A binder for this bacterial cupin domain-containing protein faced a mixed chemical problem. The site combined aromatic rings and prolines, which offer nonpolar surface, with charged side chains and backbone groups, which need partners if they are taken away from water. A 66-residue helical minibinder had to accommodate both. Every effect on binding described here was inferred from computed models of the complex and ratings of their interfaces, with nothing measured.

Target sequence: MRPTAAHLADTLGLQPHPEGGYYLETYRAAETMQTPRGARPACTAILFLVTEDSASRLHRLSSDELWVYQGGLPLELVTIAPDGELQRRVLGDLAELAAGQAGDREQAGEVSAGSPEGGRDWLAQSLVPAGSWQGARLAGGPHLPAARAWALVSCVVTPGFAFEDFEMGERDALLAAYPAHAELIRELT

Starting binder: SRRELRKLLWRLWYELNRNHQQFRYRRRRRRRRGGSSSSSDSEEEAAEAAYRAIQEIAQALLRLLR

Each mutant was made from the template, the best design up to that point, and compared with it. Mutations always refer to the binder.

## Mutant 1: Arg24Lys

Arg24, on the binder's first helix, only grazed the target's Gly13 and Gln15. Its replacement by lysine was predicted to be neutral, and the template was unchanged. Lysine still brushed Gln15, and so marginal a contact probably gave little basis for preferring either cation.

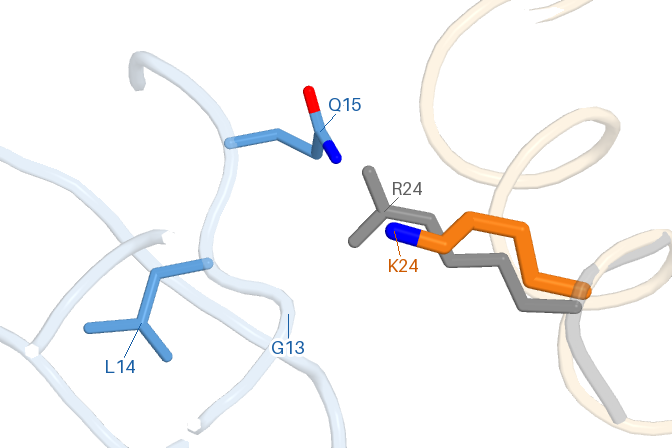
Arg24Lys near target Gly13 and Gln15, with the old side chain gray, the new one orange and target residues blue. Throughout, dashed lines are the polar contacts of just the one model drawn; the text goes by what most predictions agree on, which may be fewer bonds.

## Mutant 2: Lys7Arg

Lys7, earlier in the same helix, made slight contact with target Phe163. Arginine here was predicted to be advantageous, and this mutant became the template. Arg7 lay against Phe163 and hydrogen-bonded to the target backbone at Phe163 and Phe166. Its broad guanidinium group could probably bridge carbonyls that lysine's single amino group could not.

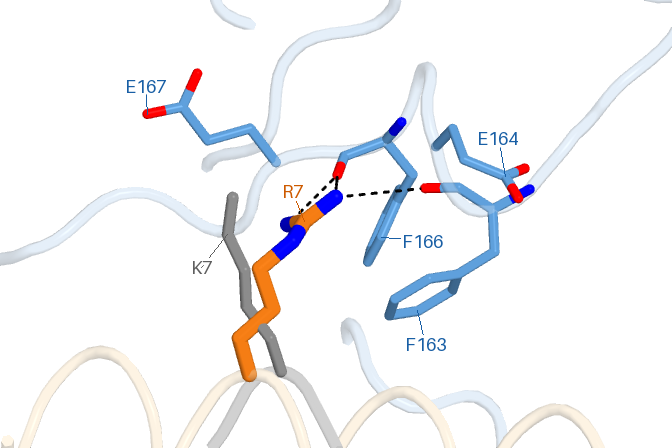
Lys7Arg with target Phe163, Glu164, Phe166 and Glu167.

## Mutant 3: Tyr14Phe

Tyr14, midway along the first helix, rested against target Phe161 and Phe163. Removing its hydroxyl gave what was expected to be a stronger binder, and the mutation was kept. Phe14 retained those neighbors and also reached the target's His17, Pro18 and Phe166. Without a polar tip to satisfy, the ring apparently settled further into this largely nonpolar patch.

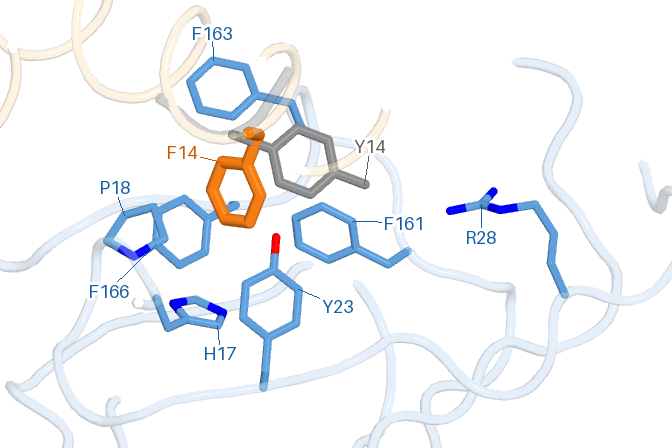
Tyr14Phe among target His17, Pro18, Phe161, Phe163 and Phe166.

## Mutant 4: Gln55Ile

Gln55, on the second helix, leaned against target Pro16. Isoleucine was predicted to be severely damaging and was discarded. It found no lasting contact, while binder Arg7 lost its hydrogen bond to Phe163 and binder Asn17 lost its contacts with Gln15. The shorter, branched side chain may have failed to reach the proline, unsettling the wider interface.

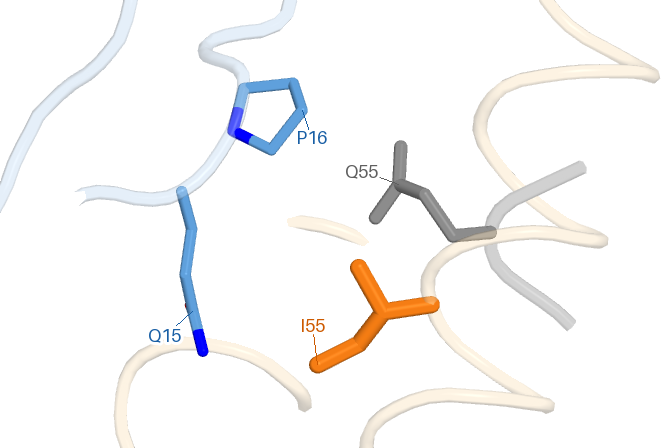
Gln55Ile beside target Gln15 and Pro16.

## Mutant 5: Asn17His and Gln21Arg

On the first helix, Asn17 hydrogen-bonded to the target's Gln15, Tyr23 and Pro16 backbone, while Gln21 touched target Leu24 and bonded to the backbone of Glu25. Together, these mutations were expected to hurt greatly, so the template stood. Both new residues bonded to the Glu25 backbone, but the original hydrogen bonds from position 17 were gone. That loss was a plausible cause, although the pair did not separate the two effects.

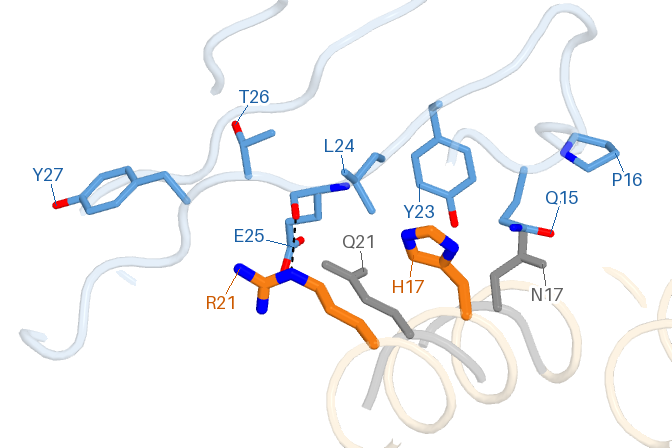
Asn17His and Gln21Arg with target Gln15, Pro16, Tyr23, Leu24 and Glu25.

## Mutant 6: Arg6Lys

Arg6, near the start of the first helix, formed a salt bridge with target Glu170. Lysine was predicted to be tolerated, without displacing the template. The salt bridge survived, suggesting that positive charge mattered more here than the shape of the group carrying it.

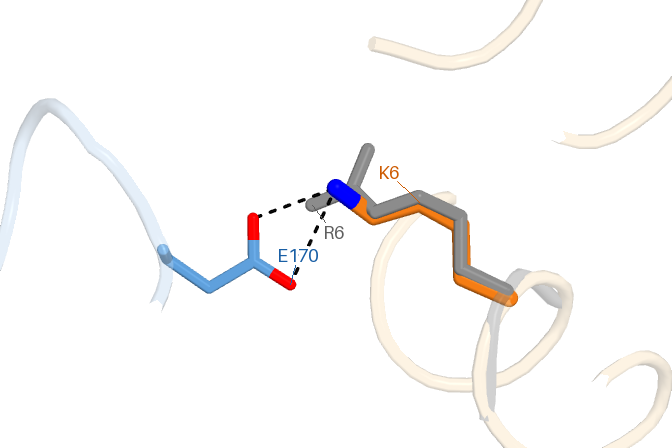
Arg6Lys opposite target Glu170.

## Mutant 7: Asn17Ser

This mutation altered only Asn17, the partner of target Gln15, Pro16 and Tyr23. The mutant was expected to be a weaker binder and was set aside. Serine bonded to Gln15 and touched Tyr23, but lacked the hydrogen bonds to Tyr23 and the Pro16 backbone. Asparagine's amide, both donor and acceptor, seemed to span these partners as neither serine nor histidine did.

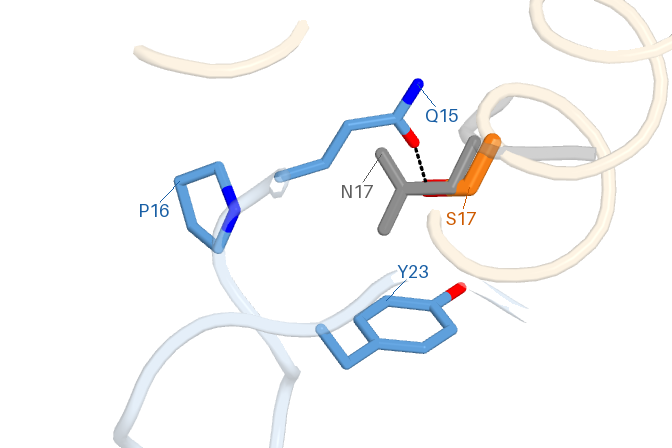
Asn17Ser with target Gln15, Pro16 and Tyr23.

## Mutant 8: Phe14Leu

Phe14 sat among the target's His17, Pro18, Phe161, Phe163 and Phe166. With leucine, predicted binding was about the same, and phenylalanine stayed. Leu14 kept these contacts except for Phe166, implying that the patch called for nonpolar bulk but did not require an aromatic ring.

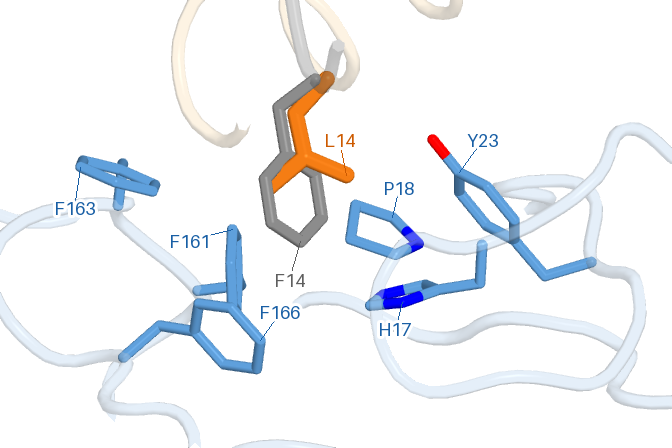
Phe14Leu among target His17, Pro18, Phe161, Phe163 and Phe166.

## Mutant 9: Trp10Thr

Trp10, a helical turn before position 14, covered target Pro18, Phe163 and Met168. The change to threonine was expected to help and entered the template. Thr10 still met Pro18 and Phe163, and exchanged Met168 for Phe166. The contacts alone did not explain the gain, though a smaller side chain may have let the helix sit more comfortably.

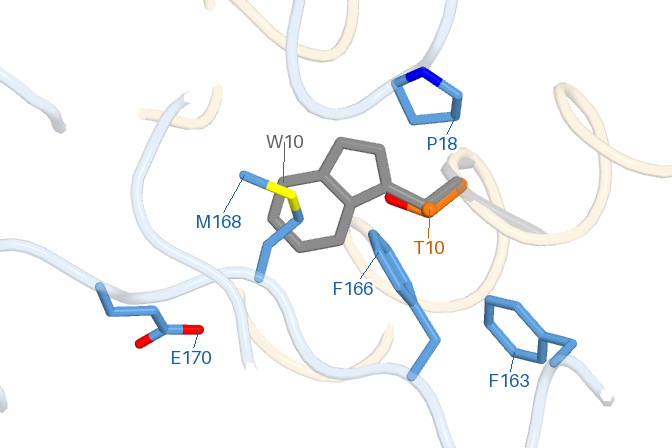
Trp10Thr with target Pro18, Phe163, Phe166 and Met168.

## Mutant 10: Gln59Tyr

Gln59, on the second helix, touched target Pro16 only lightly. Tyrosine was predicted to be damaging and was not retained. Its ring made fuller contact with the proline, but binder Trp13 lost touch with target His17, and binder Asn17 and Tyr51 each lost an interaction with Gln15. The added bulk may have displaced its neighbors.

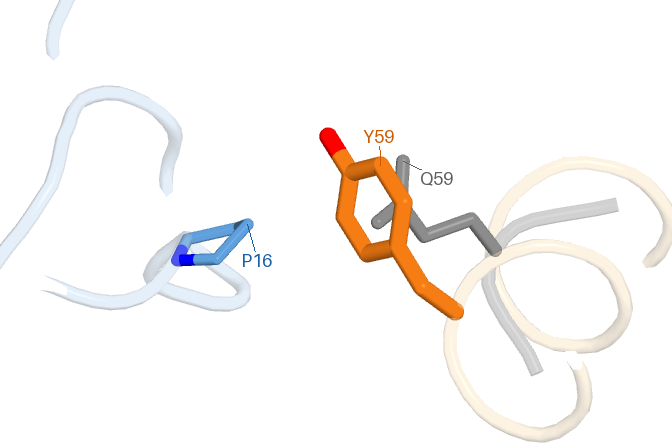
Gln59Tyr beside target Pro16.

## Mutant 11: Phe14Tyr and Arg18His

Phe14 occupied the nonpolar patch, and binder Arg18, a turn later, formed a salt bridge with target Glu25 while lying near the like-charged Arg28. A weaker binder was expected from this pair, leaving the template in place. Tyr14 lost the target's His17 and Phe166; His18 bonded to Tyr23 and touched Glu25 without a salt bridge. The result agreed with the earlier preference for phenylalanine, but histidine's share was unresolved.

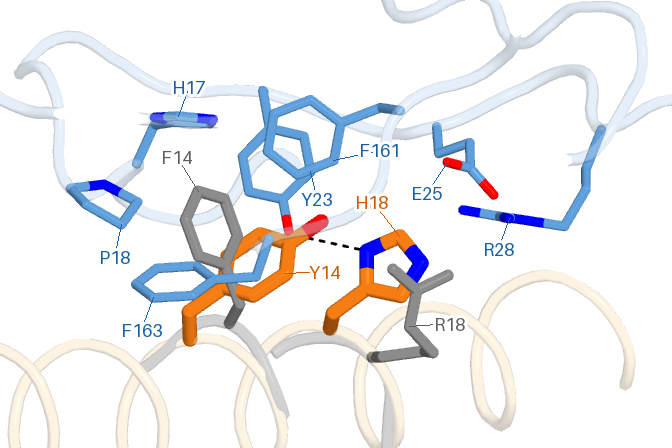
Phe14Tyr and Arg18His with target Tyr23, Glu25, Arg28, Phe161 and Phe163.

## Mutant 12: Trp13Met and Asn19Leu

Trp13 lay across target Pro16, His17 and Pro18 and bonded to the Pro16 backbone, whereas Asn19, also on the first helix, had no persistent target contact. The combination was predicted to be advantageous, and both mutations were carried forward. Met13 kept contact with the prolines, and Leu19 remained clear of the target. Elsewhere, binder His20 bonded to Gln15, Arg24 bonded to the Gly13 backbone, and Arg52 formed a salt bridge with target Asp10. Flexible methionine may have eased the fit, or leucine may have stabilized the helix; neither was tested alone.

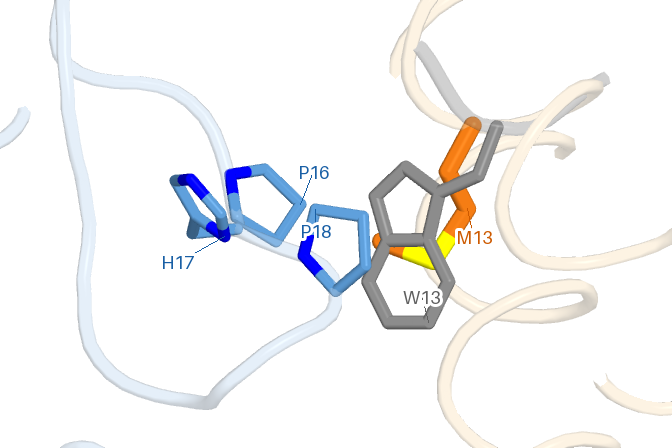
Trp13Met with target Pro16, His17 and Pro18.

## Mutant 13: Met13Asp

Met13 bridged target Pro16 and Pro18. Aspartate was expected to give a far weaker binder, and methionine remained. Asp13 reached only Pro18, while binder Asn17 and Gln21 each lost a hydrogen bond and Arg52 lost its salt bridge. A short, charged side chain was probably costly to desolvate against rings that tryptophan and methionine could both cover.

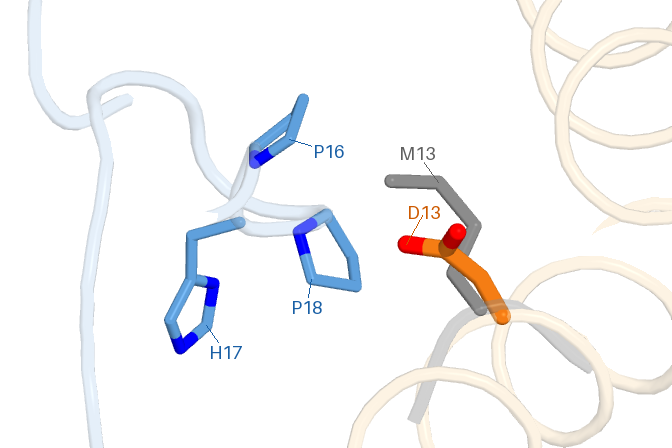
Met13Asp with target Pro16, His17 and Pro18.

## Mutant 14: Arg11Lys

Arg11, on the first helix, rested against target Phe163. The lysine mutant was predicted to be tolerated, with no clear gain, so the template was unaltered. Lys11 made the same contact, presumably because either long side chain could lie along the ring.

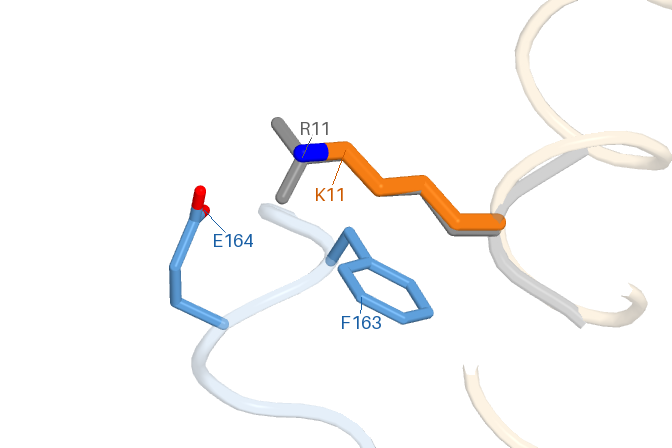
Arg11Lys near target Phe163 and Glu164.

## Mutant 15: Phe14Tyr and Arg66Lys

Phe14 by now touched target Tyr23 as well as its earlier partners, and Arg66, at the binder's C terminus, lay against target Arg57 despite their like charges. These mutations were together expected to hurt, and neither was adopted. Tyr14 kept only Phe161 and Phe163, while Lys66 lost the close contact but stayed near the positive charge. The hydroxyl was again a likely culprit, although lysine may have contributed.

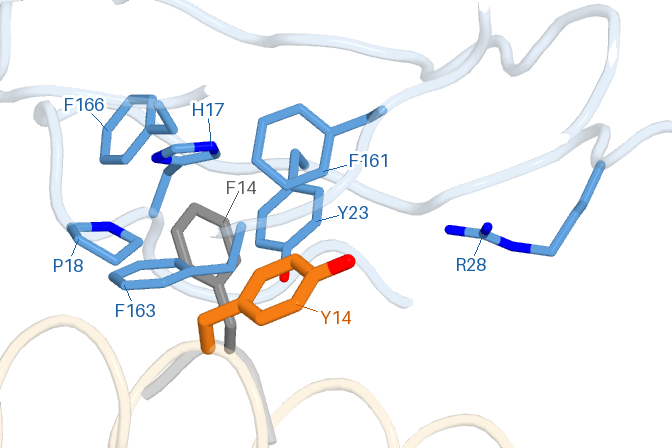
Phe14Tyr with target His17, Pro18, Tyr23, Phe161, Phe163 and Phe166.

## What the site required

The best design was mutant 12, carrying Lys7Arg, Trp10Thr, Trp13Met, Tyr14Phe and Asn19Leu. It was predicted to be a much stronger binder than the starting design, with a confidently modelled interface.

Final binder: SRRELRRLLTRLMFELNRLHQQFRYRRRRRRRRGGSSSSSDSEEEAAEAAYRAIQEIAQALLRLLR

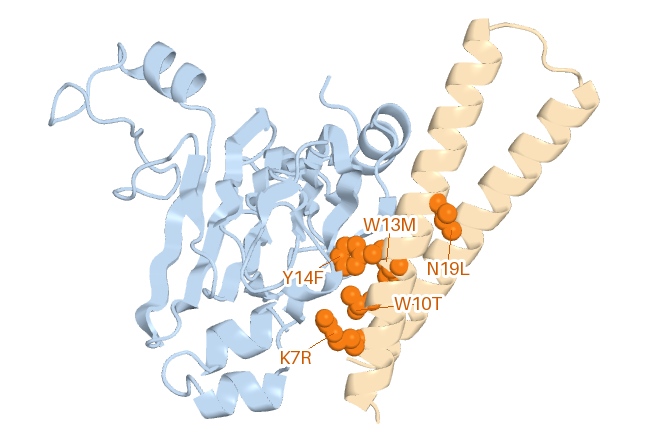
The final complex, with the target pale blue, the binder pale orange and side chains that differ from the start as orange spheres.

The predictions favored a snug, largely nonpolar center on the binder's first helix: phenylalanine or leucine at position 14 against the target's phenylalanines, threonine over tryptophan at 10, and an uncharged side chain such as methionine at 13 across Pro16 and Pro18. Around this center, they favored arginine at 7 and asparagine at 17, both hydrogen-bonded to the target backbone. Gln21 added another backbone bond, though it was never varied alone. Arginine and lysine served about equally at 6, 11 and 24, and glutamines at 55 and 59 suited the edge beside Pro16.

The changes to avoid, by the same predictions, were charge from aspartate at 13, a tyrosine hydroxyl at 14, loss of the amide at 17, branched isoleucine at 55 and bulky tyrosine at 59.